# Designing a minibinder against corrinoid adenosyltransferase

The target was corrinoid adenosyltransferase from the Terrabacteria group.

Target sequence: MKIYTKKGDHGQTSLLNERVSKTDLRIEINGQIDELLVELAMFIEAIKEKGEDNIYLQLKAIYRDLFKLMSIIADKQKVLNLSINDTDITKLEQTIDSLSAHLPPLNSFIYYMGTKEAMVCQKIRAKVRGVERLMVHLFETDELDERILMYLNRLSDYFYTLGRYLNVLSGYEEEKLIL

Starting minibinder: SELEEALEVFARERIGQIEAATTKKRRLDILKSAVPRVNKMVAEATGDTPDEKMNLKLAAPAELLDAVNRKNAEDDQ

This is the structural model for those sequences.
Amino acid sequence: MKIYTKKGDHGQTSLLNERVSKTDLRIEINGQIDELLVELAMFIEAIKEKGEDNIYLQLKAIYRDLFKLMSIIADKQKVLNLSINDTDITKLEQTIDSLSAHLPPLNSFIYYMGTKEAMVCQKIRAKVRGVERLMVHLFETDELDERILMYLNRLSDYFYTLGRYLNVLSGYEEEKLIL
Amino acid sequence: SELEEALEVFARERIGQIEAATTKKRRLDILKSAVPRVNKMVAEATGDTPDEKMNLKLAAPAELLDAVNRKNAEDDQ
């Protein structure tokens, strides 16, 4: 249904076409991934300064995956033959499981307050979810590998879990959001 | 590293060809021909870690693709 027209309905096709032609969604998605990479780069430096070598290496790998994703999205003609692989996703899942083993069970919402690095993690998670929402719209019009959406979904879970882990590592006690 | 310097030279050459090309088809062909060359250069390199090779394998084609997209956008104006 057109955002500028409504029910009932009978000359609305041209307005839909005009709306679609005004925005290059791929350019917007890659702009948001670029912003995400800037934020992630700042976070990687902070993690490096804390001496968390394993997390540092994980985050650098994620940076490369996101850079690859920008190339995939820019490559309309599919010339580069790049993909998000099953191993890219499996690495995230394995890391999430490893981090989660150190966390108390969660059966309620929590506040996002925490250490500086933990809160930055939640900010990055929110940006990943924003990219995911735009990517879902791109999939409505373009044929792309579903592993892209799987990766983004897992990546937001990774940053949620990492943020909780960084709080635990620093001795910060999570506050449950009690109703 | 030697691989990084070699890829920089290679990419600069191919960007020059892309910028000089007058058709979208020619620019795409230049990019297509470059990809297997980058892959071969990376595969044959002996002084780089797997992570360094991965980074370099992604960077050079991304620069060429950016040049193609910029020049094609100029043609569309």

All structures and binding outcomes here were computed, and none was measured in an experiment.

## Helix 3 and the target surface from R64 to L82

The first variant was L58->V, in the binder's helix 3, where the leucine lay against target F67, K68 and L82. Versus the starting design, it was predicted to bind far worse. No reliable binding mode emerged. Valine is shorter and less comfortable in a helix, so it probably could not fill the leucine's place.

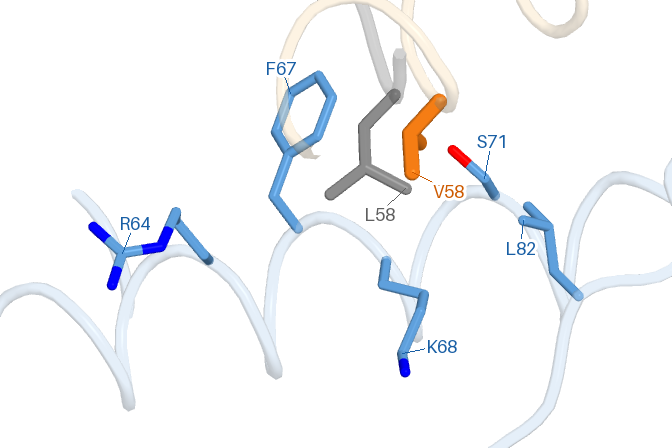
L58->V beside target R64, F67, K68, S71 and L82, with the old side chain gray, the new one orange and target residues blue. These views use one predicted model apiece and draw its polar contacts as dashes; only those that persist from model to model count as bonds in the text.

L65->F/N69->I came further along helix 3. L65 rested on target A74, D75 and L80, while N69 hydrogen-bonded to the backbone of target A74. The variant bound much worse in the model, with no dependable placement. Phenylalanine may have crowded the site, and isoleucine cannot make that hydrogen bond; either could have been responsible.

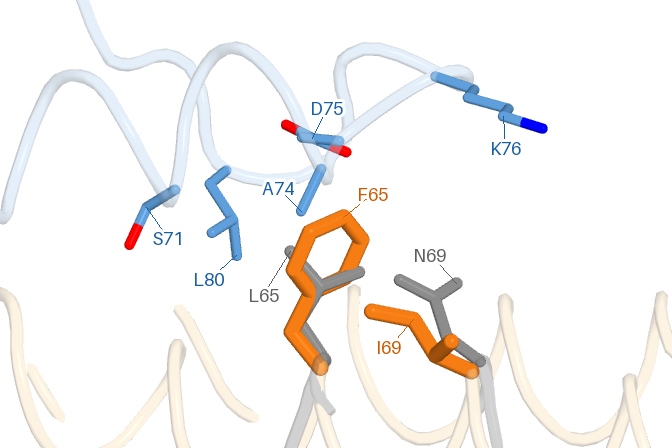
L65->F/N69->I laid onto the earlier pose, near target S71, A74, D75, K76 and L80.

N55->D/E63->M changed an asparagine that touched and hydrogen-bonded to target R64, plus a helix 3 glutamate with no steady target contact. It seemed to leave predicted affinity much higher, and the variant became the current lead. D55 formed a salt bridge with R64, and binder D51, already paired with that arginine, now also lay against it. M63 made no steady contact. The added charge pairing was the likelier cause, though neither change was tried alone.

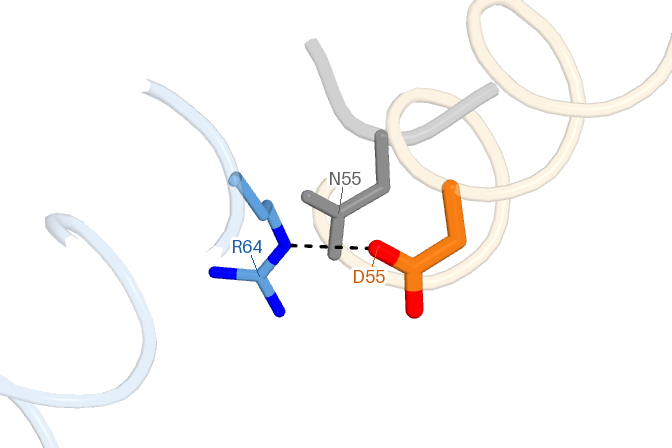
N55->D next to target R64.

L58->D/P61->D replaced the leucine on target F67, K68 and L82 and a proline touching target L80. The variant was expected to lose a great deal of affinity. It could not be placed with any confidence, plausibly because carboxylates shed their water at high cost against such a greasy surface.

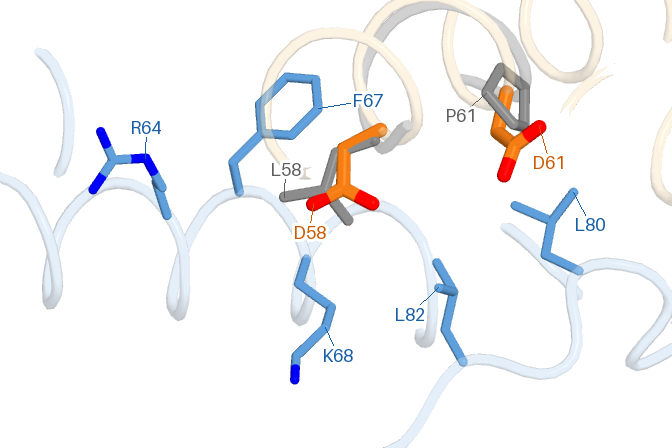
L58->D/P61->D laid onto the earlier pose, with target R64, F67, K68, L80 and L82.

## Helices 1 and 2 and the target's V79–L80 loop

V35->N altered a helix 2 valine that leaned on target L80. By prediction, it bound less tightly than the current lead. N35 only grazed target V79 and L80, although binder L65 picked up target S71. A polar amide was probably a poor partner for those aliphatic loop residues.

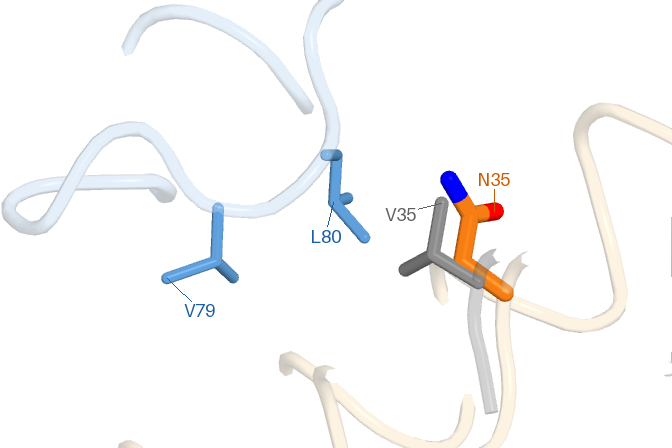
V35->N near target V79 and L80.

A11->L/S33->D fell in helices 1 and 2, and neither original residue had a steady target contact. Versus the current lead, the pair was predicted to bind better, and both changes were carried forward. The new side chains also stayed clear of the target, and binder L28 lost its contact with target V79. The contacts did not explain the gain.

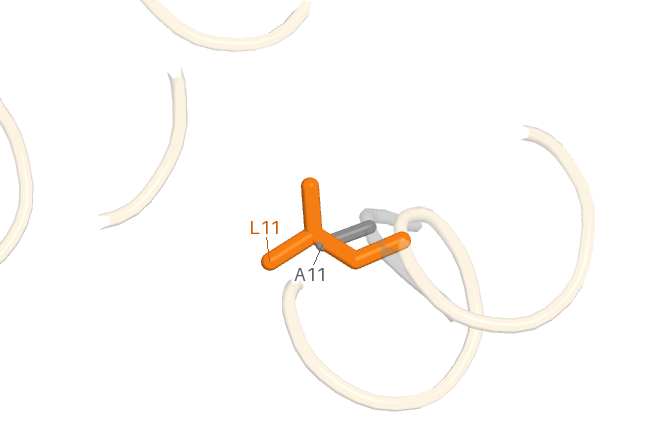
A11->L, with no target residue close enough to draw.

## Polar positions and leucines around the core

K57->E/V68->R changed helix 3 residues that had no lasting contact with the target. This variant bound worse in the calculation. E57 still made none, while R68 hydrogen-bonded to target Q77 and binder V35 gained target V79. Those added contacts did not account for the decline.

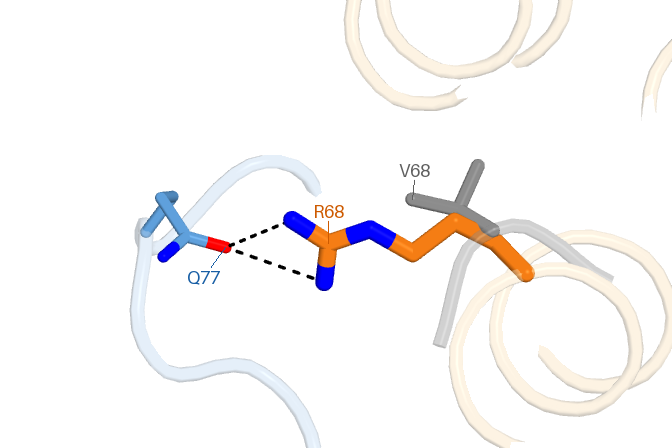
V68->R with target Q77.

D55->E/N69->L replaced the aspartate paired with target R64 and the asparagine bonded to the backbone of target A74. It appeared to leave computed affinity lower. The binder shifted, with E55 lying against R64 and keeping the salt bridge, while L69 only brushed A74. The lost hydrogen bond may have mattered, or the longer acid may have displaced the helix.

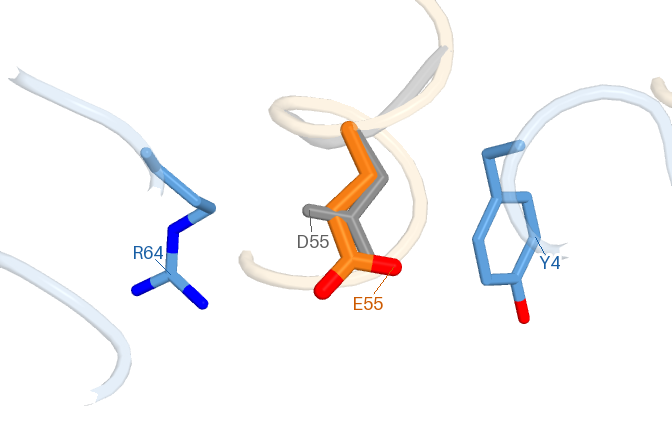
D55->E with target Y4 and R64, the old binder laid onto the new pose.

L31->Q/L65->E swapped a helix 2 leucine touching target V79 and the helix 3 leucine on target A74, D75 and L80. The variant was predicted to lose much of its affinity, and no trustworthy complex formed. Both changes put polar groups against the nonpolar side chains of the loop, and E65 might also have been repelled by target D75.

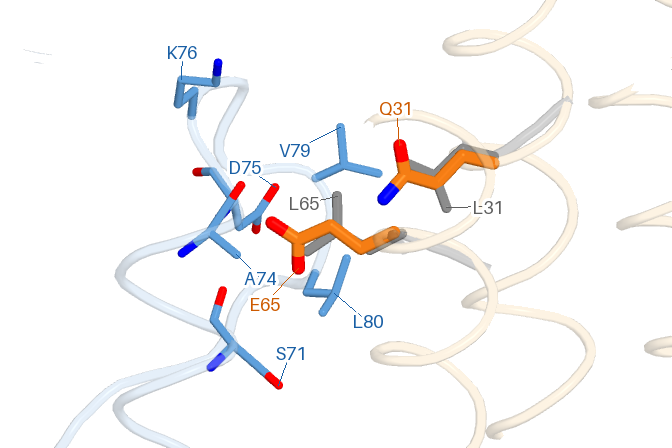
L31->Q/L65->E laid onto the earlier pose, by target S71, A74, D75, K76, V79 and L80.

D55->T/L58->Y changed the partner of target R64 and the leucine that by then lay against target R64, F67 and K68. It was expected to bind far less tightly than the current lead. Its placement was too uncertain to interpret. Threonine gave up the charge, and tyrosine may have been too large for the leucine's space.

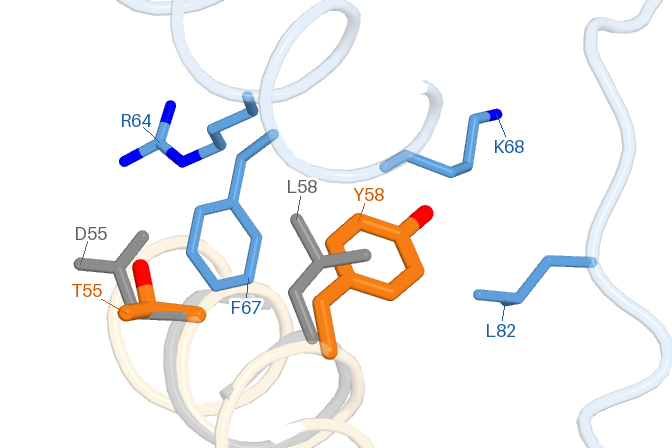
D55->T/L58->Y laid onto the earlier pose, among target R64, F67, K68 and L82.

V68->R was then tried alone, replacing the valine that had no steady target contact. Versus the current lead, it was predicted to bind about equally well and was not kept. R68 again hydrogen-bonded to target Q77, but an exposed bond competes with water and probably added little. This also pointed to K57->E as the likely liability in the earlier pair.

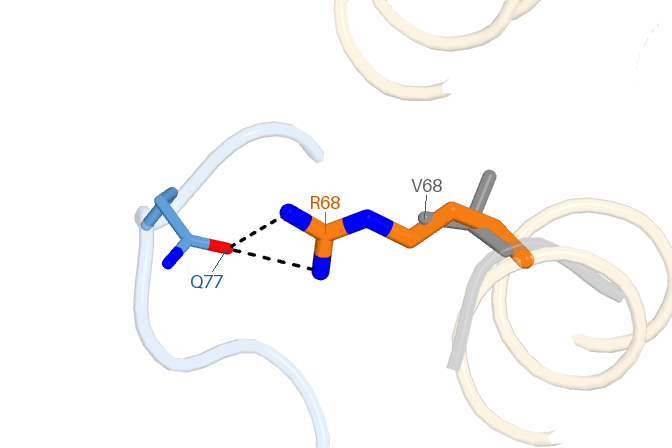
V68->R as a single change, beside target Q77.

## The hydrophobic patch around target L80

V35->T/L65->V changed the valine on target L80 and the leucine on target A74, D75 and L80. In the model, this variant bound much worse. T35 made only glancing contact with target V79 and L80, and V65 kept A74 and L80 but no longer reached D75. A hydroxyl at one position and a shorter side chain at the other likely loosened the packing around L80.

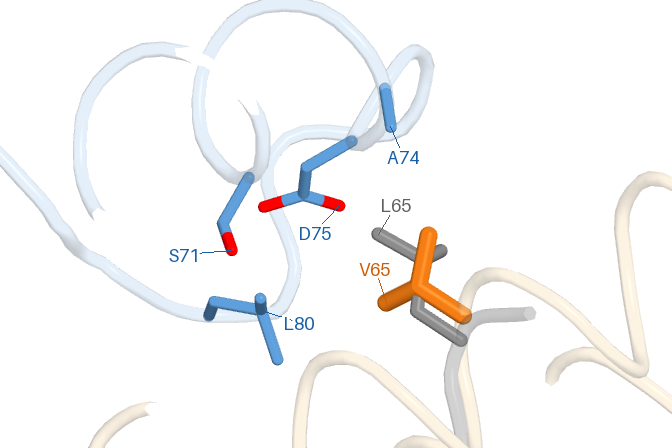
L65->V with target S71, A74, D75 and L80.

P61->L replaced the helix 3 proline that touched target L80. It seemed to raise predicted affinity, and the variant became the current lead. L61 reached both L80 and L82 on the target, and binder L58 regained its contact with L82. Leucine probably covered this patch more fully, and removing a proline may also have steadied the helix.

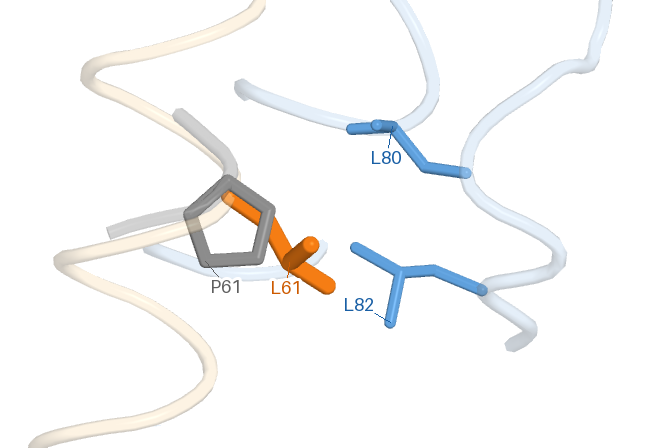
P61->L against target L80 and L82.

E2->P/L61->R changed a helix 1 residue with no steady target contact and the new leucine on target L80 and L82. The variant was computed to lose affinity heavily, and no credible binding mode remained. A charge pressed against the target's leucines was the more obvious suspect, although a contribution from P2 could not be excluded.

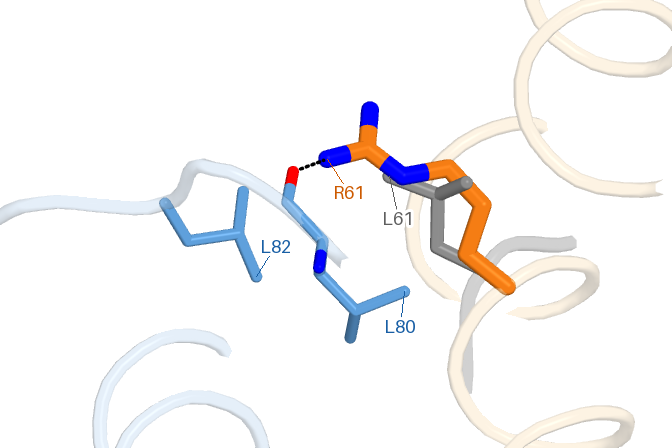
L61->R laid onto the earlier pose, next to target L80 and L82.

L31->E/L58->F replaced the leucine on target V79 and the one spanning target R64, F67, K68 and L82. It was predicted to bind much less tightly than the current lead. The model settled on no clear placement. Glutamate was a poor chemical match for V79, and phenylalanine, though hydrophobic, may have had the wrong shape for position 58.

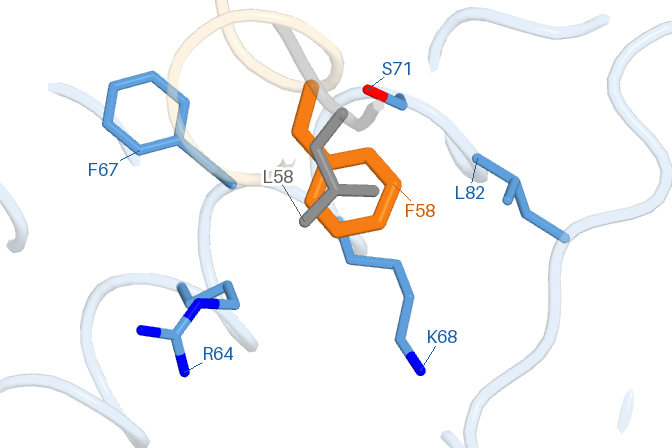
L31->E/L58->F laid onto the earlier pose, showing position 58 with target R64, F67, K68, S71 and L82.

## The interface edges at target R64, Q77 and V79

M54->E/V68->R changed a helix 3 methionine resting on target R64, along with the noncontacting valine. Versus the current lead, predicted binding was about the same, and neither change was kept. E54 lay against R64 without forming a salt bridge, and R68 bonded to target Q77. With binder D51 and D55 already engaging R64, another acid probably had little to offer.

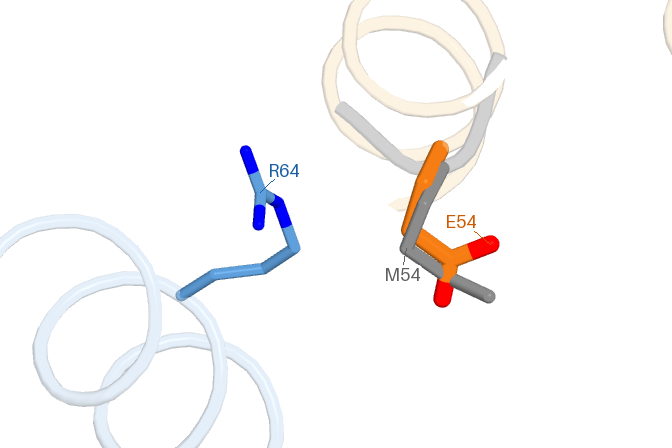
M54->E beside target R64.

P50->A/V68->R involved helix 3 residues that both lacked steady target contacts. The variant was modelled to bind about as well as the current lead, which stayed in place. A50 made no steady contact, and the bond from R68 to target Q77 again brought no evident benefit. Unlike position 61, this proline site offered its replacement no apparent surface to cover.

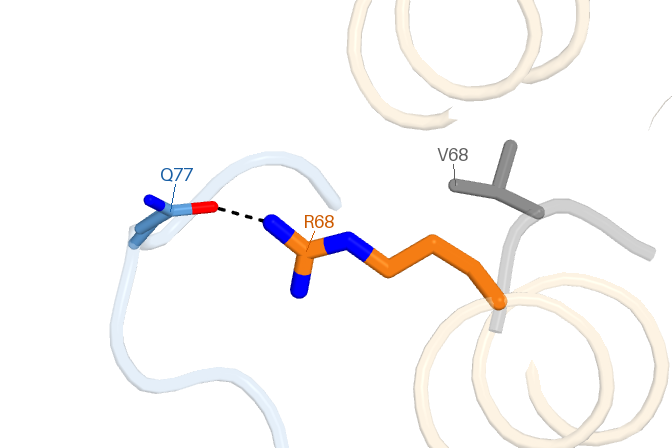
V68->R near target Q77, in the variant that also carried P50->A.

L31->F/K32->I changed neighboring helix 2 residues that both touched target V79. It seemed to leave computed affinity far lower, with no convincing bound arrangement. The ring may have been too bulky, or the branched isoleucine a poor substitute for lysine's flexible chain. Extra hydrophobicity was evidently not enough.

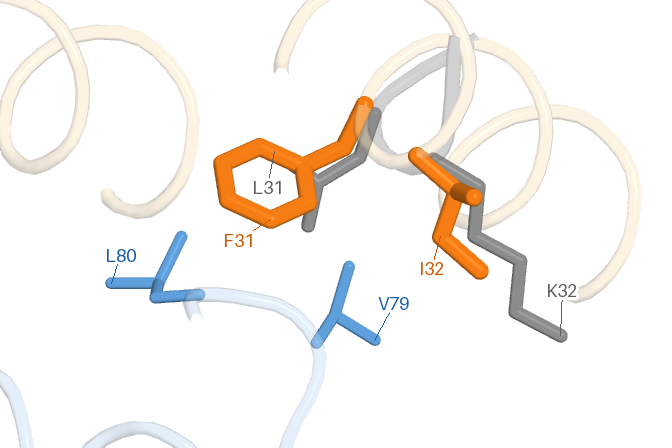
L31->F/K32->I laid onto the earlier pose, with target V79 and L80.

## The resulting interface

The best design overall was the P61->L variant, carrying A11->L/S33->D/N55->D/P61->L/E63->M. It was predicted to bind far better than the start, with a confidently modelled interface.

Final sequence: SELEEALEVFLRERIGQIEAATTKKRRLDILKDAVPRVNKMVAEATGDTPDEKMDLKLAALAMLLDAVNRKNAEDDQ

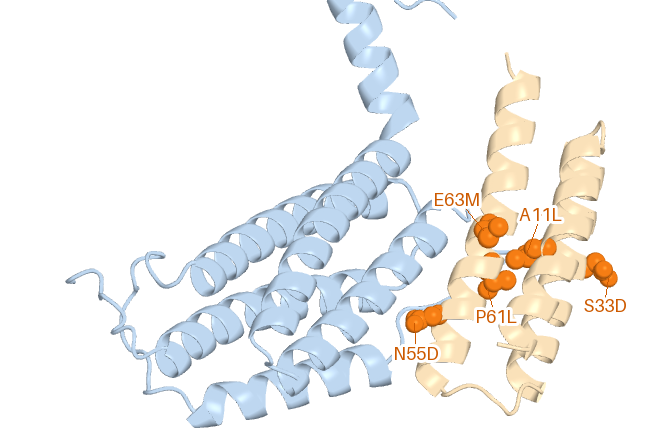
The whole final complex, with the target pale blue, the binder pale orange and side chains that differ from the start as orange spheres.

The predictions favored an aliphatic core on the binder's helix 3: L58 against target R64, F67, K68 and L82, L61 on L80 and L82, A62 on F67, and L65 on A74, D75 and L80. From binder helix 2, L28 met target Q77, L31 and K32 met V79, and V35 met L80. The clearest single-change evidence supported leucine over valine at 58, leucine over proline at 61, and valine over asparagine at 35.

Around that core, the predictions favored aspartates at binder positions 51 and 55 to pair with target R64, and keeping N69 for the backbone of target A74, although that asparagine was only ever replaced alongside another change. Binder positions 50, 54 and 68 tolerated the changes tried without benefit.

The changes to avoid, by these predictions, were charged or polar side chains on the hydrophobic patch, aromatics at binder positions 31, 58 and 65, valine at 58 or 65, and probably glutamate at 57. Most of those came in pairs, so the individual blame remained uncertain.